Client: The target is the alkyl hydroperoxide reductase subunit C/thiol specific antioxidant domain-containing protein from Brumimicrobium.

Target sequence: MTLSSVILKDLNNNTFLLPELLNKEDLNLLLFYNTNCLGCTGRALPLAHELNINHEKVNLIILHSNFKTTPISVEEIKSVFTNQAPPFKIYREDFHDLYDYFGCEGTPHWILMNGSGDVLKSFFGSQEGAQMKLSYAIQEFEDQFS

Starting minibinder: NVEYFYSRIEYIQQFMHPKDREELQEAFDEYVEEMGGELTEEEFEEFLDWFFSGGGGKNYDFRR

The two are predicted to dock like this:
Amino acid sequence: MTLSSVILKDLNNNTFLLPELLNKEDLNLLLFYNTNCLGCTGRALPLAHELNINHEKVNLIILHSNFKTTPISVEEIKSVFTNQAPPFKIYREDFHDLYDYFGCEGTPHWILMNGSGDVLKSFFGSQEGAQMKLSYAIQEFEDQFS
Amino acid sequence: NVEYFYSRIEYIQQFMHPKDREELQEAFDEYVEEMGGELTEEEFEEFLDWFFSGGGGKNYDFRR
Repeated sequence: MTLSSVILKDLNNNTFLLPELLNKEDLNLLLFYNTNCLGCTGRALPLAHELNINHEKVNLIILHSNFKTTPISVEEIKSVFTNQAPPFKIYREDFHDLYDYFGCEGTPHWILMNGSGDVLKSFFGSQEGAQMKLSYAIQEFEDQFS
Repeated sequence: NVEYFYSRIEYIQQFMHPKDREELQEAFDEYVEEMGGELTEEEFEEFLDWFFSGGGGKNYDFRR
């Protein structure tokens, strides 16, 4: 399996491949999450939103992975957001092929990639240690452009 | 001091189901009372780590 073989869908059923979402000049921040994961909805998603707003050179890619045997509805994905209106784009897998490709340990799982698609960091969790790792990596990347 | 941390709780709640918002609010109100009505940044982060790592009786990060 390759990155180009996994189909992602947005919340309007438009299809994408992950390489199409990467920005060559930015730090690409992937967040793998699941709607039923409270650490995802209560810690990771708010943090991802703050990072996206506050860091112009961060390209946020939020990926919902499905661990059930049947597809999750778009309505269920939206249900955790105020007015059912997520403040960012969400891409979804039918199941969890991309999650498995990156060797994710669970949800939330963070992947930092450069513009060439190299994985710079990969780690599981929503705890303060994860926030510090993200902040340090983003600051180091941004320091290259000052 | 504590008003700042309540505003951060309100922000987080925008990403949560209403039933979970209520649980977070009740737990945080209790924590603030236990801490004497004031918090440091470290104490606030310890609360969030506690609440979202299952301190509220749920397993919140999914390991596979």

Consultant: All structures and outcomes here are computed predictions rather than measurements.

Client: Does the F62K variant bind the target more tightly than the starting design?

Consultant: No, predicted binding is essentially unchanged. In the binder's C-terminal loop, F62 rests against target C37 and forms a backbone hydrogen bond with target T107. Lysine gives up the packing but keeps the bond, suggesting that the ring adds little in this pose. The starting design stays.

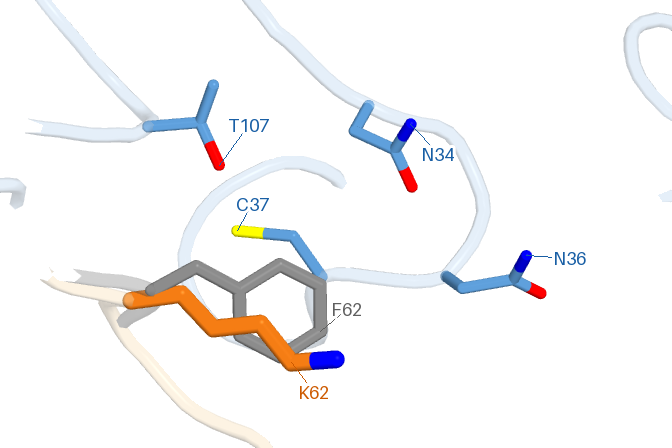
F62K near target N34, N36, C37 and T107, with the old side chain gray, the new one orange and target residues blue. In every panel, a dashed line is a polar contact in that particular model; the description keeps to bonds found in a majority of the models.

Client: Assess whether G56E is likely to gain or lose affinity.

Consultant: It is likely to gain affinity. The loop glycine has no steady target contact, whereas glutamate lies against target P108, F124 and G125 and hydrogen-bonds to the backbone and side chain of S126. The pose shifts, and its neighbours gain backbone hydrogen bonds: binder G55 with target L38 and G39, and binder G57 with target T107. Glutamate appears to anchor the loop, and G56E is carried forward.

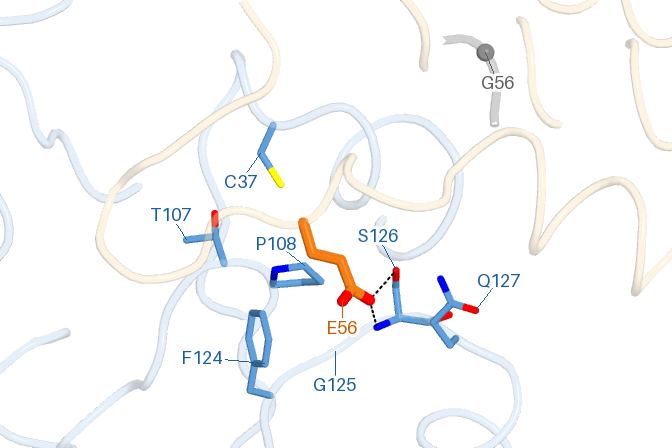
G56E near target T107, P108, F124, G125 and S126, with the old binder laid onto the new pose.

Client: How does binding shift, if at all, with Y11N+F52H?

Consultant: Predicted binding shifts sharply downward. In the binder's first helix, Y11 touches target P46 and E50 and hydrogen-bonds to H49 and the P46 backbone. In its third helix, F52 covers target L38, G42 and R43. The variant has no reliable pose. Smaller, more polar residues probably lose that packing, though neither edit can be blamed alone.

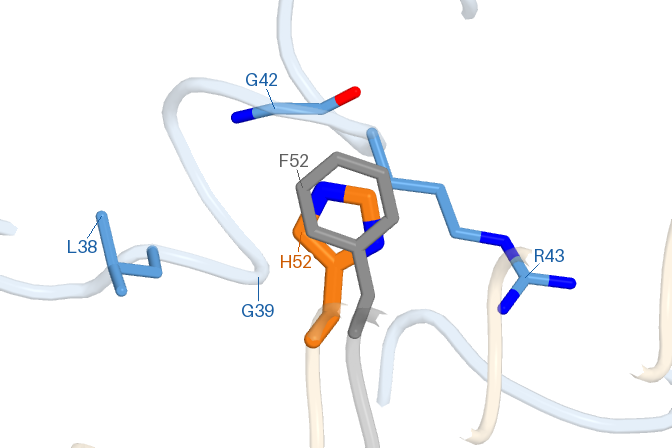
F52H beside target L38, G39, G42 and R43.

Client: Where does M16H+L48K land relative to the best design so far?

Consultant: Far below it, by prediction. Binder M16, in the loop after the first helix, touches target G42 and makes a backbone hydrogen bond with V80. Binder L48, in the third helix, leans on target R43. Lysine there might repel the arginine, and histidine lacks methionine's flexibility, but the variant cannot be placed confidently and the effects cannot be separated.

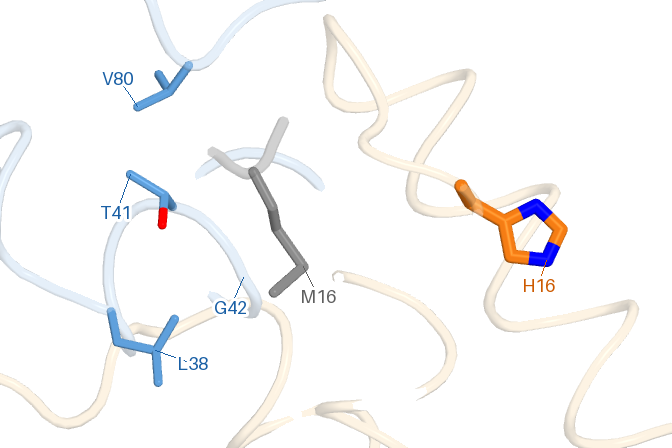
M16H near target L38, T41, G42 and V80, with the variant laid onto the earlier pose.

Client: Does D49Q bind more tightly than the best design so far?

Consultant: Yes, it is predicted to bind more tightly. Binder D49, in the third helix, forms a salt bridge with target R43 but sits near the negative E128. Glutamine gives up the bridge, hydrogen-bonds to target E128, and meets Q127 through packing and a backbone hydrogen bond. Less repulsion here and the new contacts plausibly outweigh the loss, even though binder E45 now approaches target E128. D49Q joins G56E.

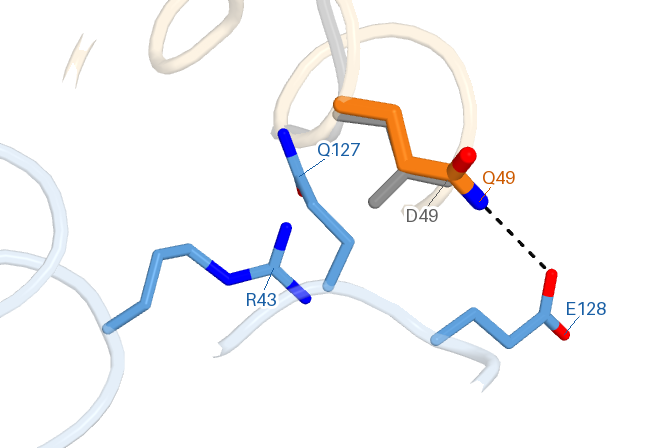
D49Q beside target R43, Q127 and E128.

Client: Is E56G likely to gain or lose affinity?

Consultant: It is likely to lose a great deal. Restoring glycine removes the contacts with target P108, F124, G125 and S126. The pose shifts, and binder G55 and G57 lose their backbone bonds to the target. This supports the glutamate's role as a loop anchor, even with D49Q present.

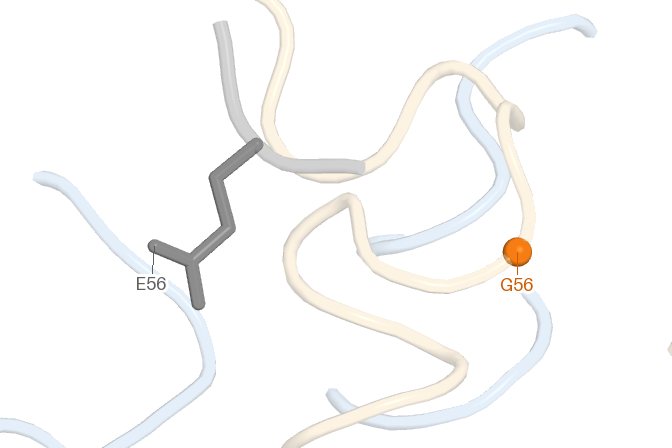
E56G with the old binder laid onto the new pose and no target residue drawn.

Client: Can you tell me how binding shifts, if at all, with L48D+F52L?

Consultant: It is predicted to fall steeply, with no dependable pose. Binder L48 and F52 both contact target R43, and F52 also reaches target L38 and G42. Aspartate might seem a natural partner for arginine, but the nonpolar stretch of an arginine side chain also suits hydrophobic neighbours. Together, these edits probably remove too much of that surface.

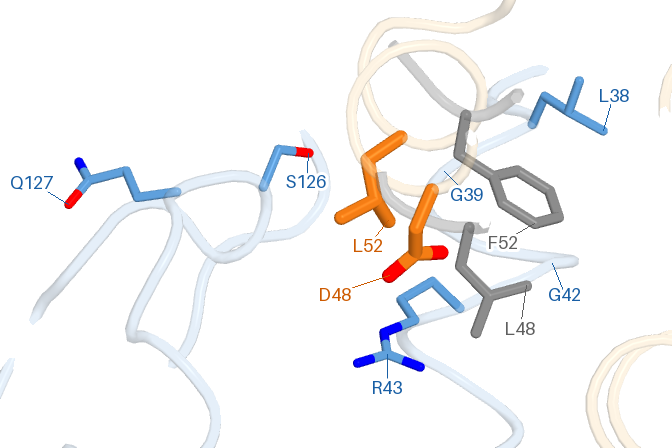
L48D+F52L near target L38, G42, R43 and Q127.

Client: Where does Q14H land against the best design so far?

Consultant: On par in the predictions. This first-helix position keeps its backbone hydrogen bond with target T82, and histidine adds packing and another hydrogen bond there, while binder Y60 loses contact with target H96. The extra local contacts bring no net benefit, so Q14 stays.

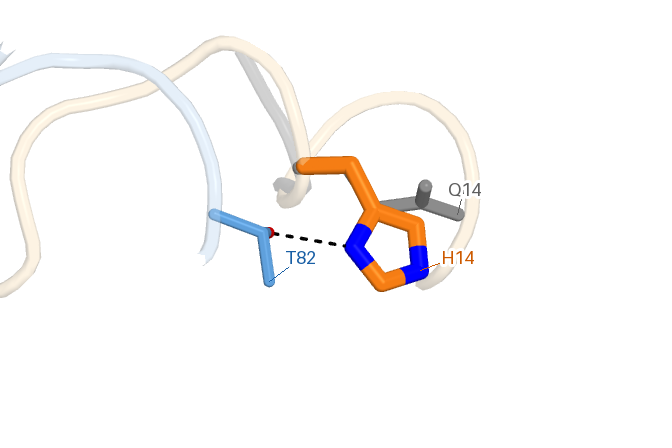
Q14H beside target T82.

Client: Does I12Q+F15Q bind the target more tightly?

Consultant: No, predicted binding is far weaker, and the variant's placement is uncertain. On the binder's first helix, I12 sits against target G42, while F15 nestles among target L45, P46, H49, F81, P87 and F88. Polar amides are probably poor substitutes on this largely hydrophobic surface, although each edit's share is unknown.

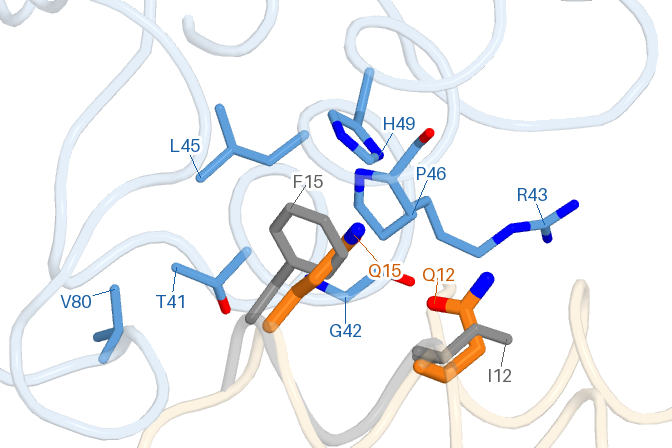
I12Q+F15Q near target G42, L45, P46 and H49, with the variant laid onto the earlier pose.

Client: Assess whether L48W is likely to gain or lose affinity.

Consultant: It is likely to lose affinity heavily. Leucine fits against target R43, whereas tryptophan yields no trustworthy pose. Since both are hydrophobic, the inference is that size and shape matter here, and the indole ring may be too bulky.

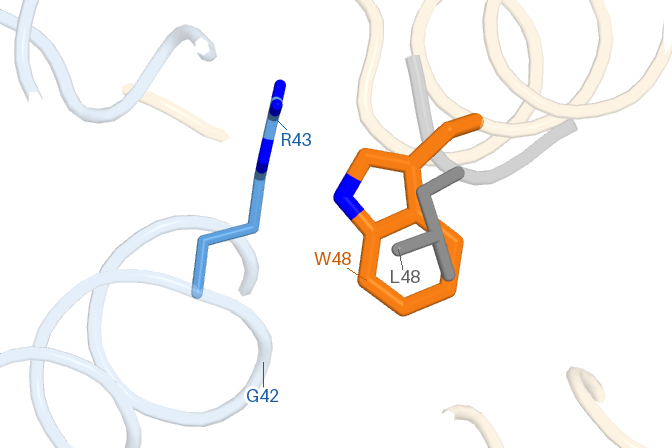
L48W beside target G42 and R43.

Client: Which way does binding move, if at all, with Y11I+Y60F?

Consultant: Far downward, as modelled. Isoleucine cannot reproduce binder Y11's side-chain hydrogen bonds to target P46 and H49. Binder Y60, in the C-terminal loop, lies against target F67, H96 and Y99, and phenylalanine removes its hydroxyl. No convincing pose emerges, and either edit or both could be responsible.

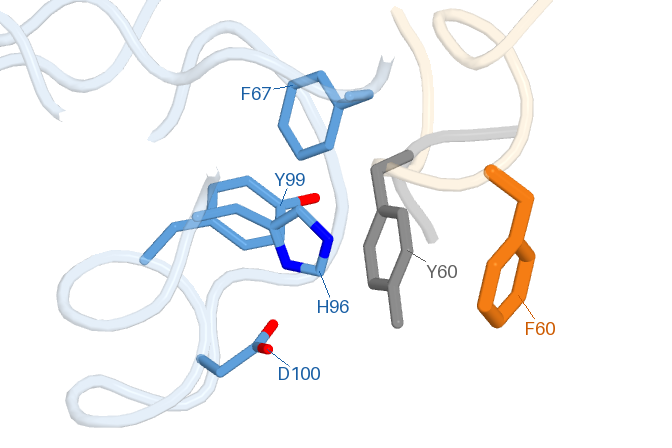
Y60F near target F67, H96, Y99 and D100, with the variant laid onto the earlier pose.

Client: Where does R21Q land relative to the best design so far?

Consultant: Far below it in predicted binding. From the binder's second helix, R21 hydrogen-bonds to target T82 and the backbone of V80. Glutamine makes no lasting contact, perhaps because it is too short to span the gap. Binder F62 also loses its contact with target N34.

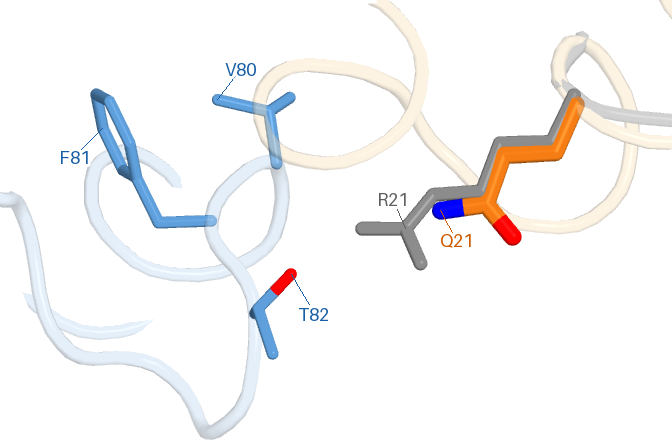
R21Q beside target V80, F81 and T82.

Client: Does I12W bind more tightly than the best design so far?

Consultant: No, binding is expected to be much weaker. Binder I12 lies against target G42, whose lack of a side chain lets a helix approach closely. Tryptophan may prevent that approach, though there is no reliable pose to confirm a clash.

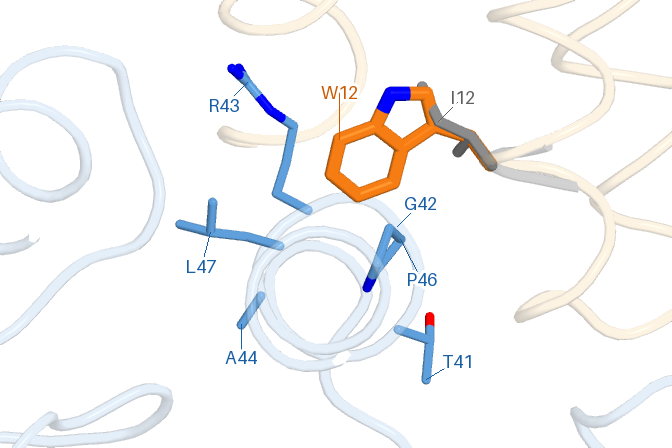
I12W near target T41, G42, R43 and P46, with the variant laid onto the earlier pose.

Client: Is N1S+D61N likely to gain or lose affinity?

Consultant: It is likely to gain affinity. Position 1 is the binder's N-terminus, and position 61 lies in its C-terminal loop. Although D61 touches the target in the starting design, neither position has a steady contact just before or after these edits, so the contacts do not explain the gain. Both edits are carried forward.

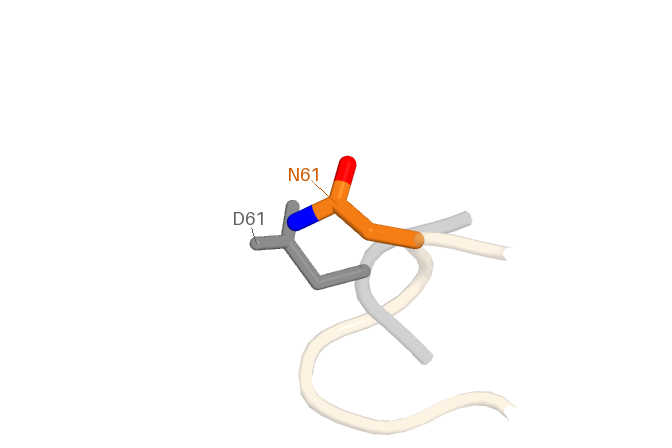
D61N, with no target residue close enough to be drawn.

Client: How does binding shift, if at all, with S53L+G55Y?

Consultant: It drops sharply in the prediction. In the binder's C-terminal loop, S53 only grazes target Q127, and leucine finds no steady contact. Tyrosine touches target L38 but forfeits G55's backbone bonds with target L38 and G39. Binder R21 and Q49 each lose a hydrogen bond too. The loop may need glycine's flexibility, but that edit is not tested alone.

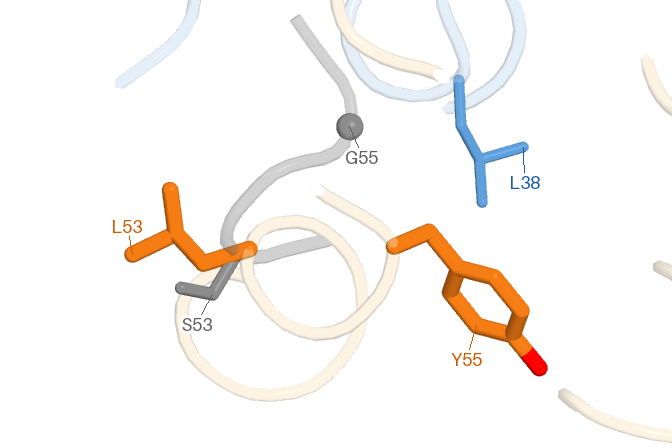
S53L+G55Y near target L38, with the old binder laid onto the new pose.

Client: Where does M16N+G57Y land against the best design so far?

Consultant: It is predicted to land far below. Both positions keep their backbone bonds. Asparagine trades methionine's packing at target G42 for contact with T41 and hydrogen bonds to both, and tyrosine adds contact with target N36 and C37. However, binder H17 and L48 lose their packing against target V80 and R43, and binder Q49 loses its bond to target Q127. The local gains may come at the expense of the wider fit.

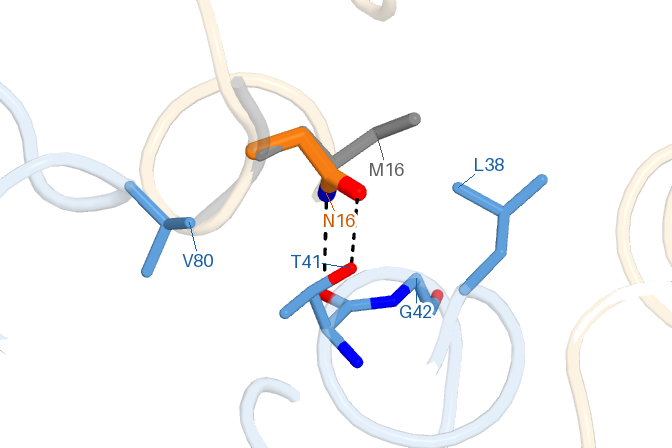
M16N beside target L38, T41, G42 and V80.

Client: Does E56L bind the target more tightly?

Consultant: No, modelled binding is far weaker. Leucine cannot make glutamate's side-chain hydrogen bonds to target S126, and it also fails to keep the packing against P108, F124 and G125. Binder H17, R21 and Q49 lose contacts as well. The packing at this position seems to depend on the polar anchor.

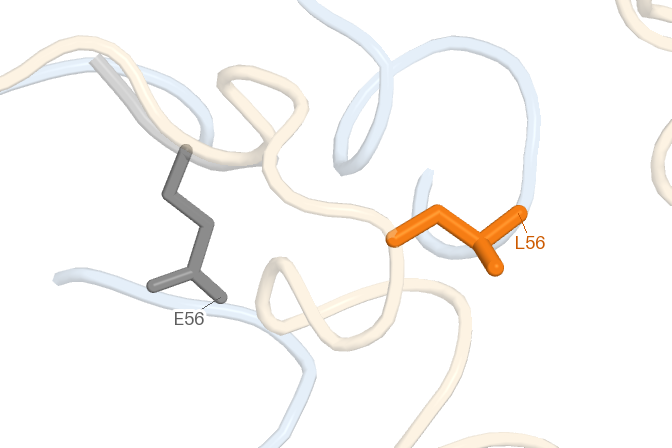
E56L with the old binder laid onto the new pose and no target residue drawn.

Client: Assess whether E56W is likely to gain or lose affinity.

Consultant: It is likely to lose a large amount. Despite its broad ring, tryptophan keeps none of glutamate's contacts around target F124 and S126. The pose shifts, and binder R21, Q49 and G55 lose hydrogen bonds to target V80, Q127 and L38, respectively. Like glycine and leucine, it lacks the carboxylate that appears to secure this loop.

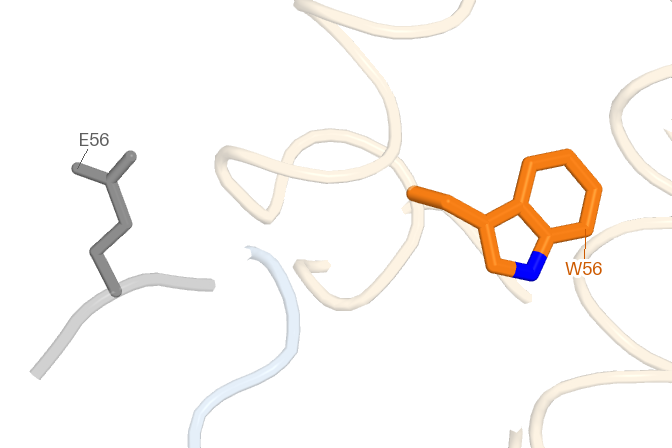
E56W with the old binder laid onto the new pose and no target residue drawn.

Client: Which design is best overall?

Consultant: The one carrying N1S+D49Q+G56E+D61N. It is predicted to bind far better than the start, with a confidently modelled interface.

Final sequence: SVEYFYSRIEYIQQFMHPKDREELQEAFDEYVEEMGGELTEEEFEEFLQWFFSGGEGKNYNFRR

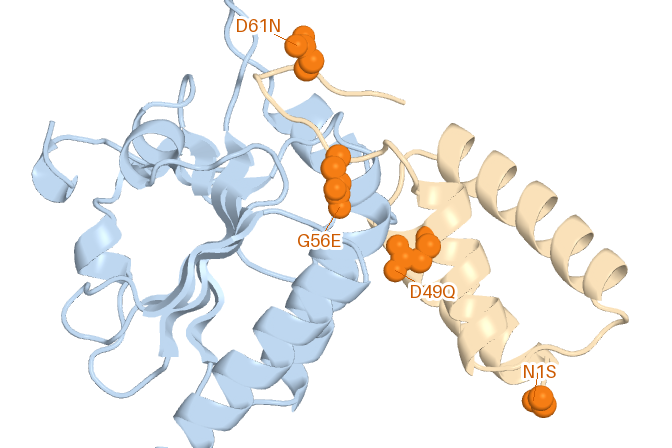
The whole final complex, with the target pale blue, the binder pale orange and side chains that differ from the start as orange spheres.

Client: What does this target want from a binder?

Consultant: The predictions favor closely fitted hydrophobic side chains along the target helix from L38 to E50. On the binder, that means aromatics at Y11, F15 and F52, and medium-sized nonpolar residues at I12, M16 and L48, although only I12 and L48 are tested singly. They also favor a long hydrogen-bond donor at binder R21, reaching target V80 and T82, and neutral glutamine over aspartate at binder position 49, near target E128. In the binder's loop, they favor glutamate at 56, bonded to target S126 and flanked by glycines whose backbones meet target L38, G39 and T107.

They argue against tryptophan at binder positions 12 and 48, polar replacements across the hydrophobic face, shortening R21 to glutamine, and trading E56 for glycine or a hydrophobic residue. New local contacts appear worthwhile only when the rest of the interface keeps its fit.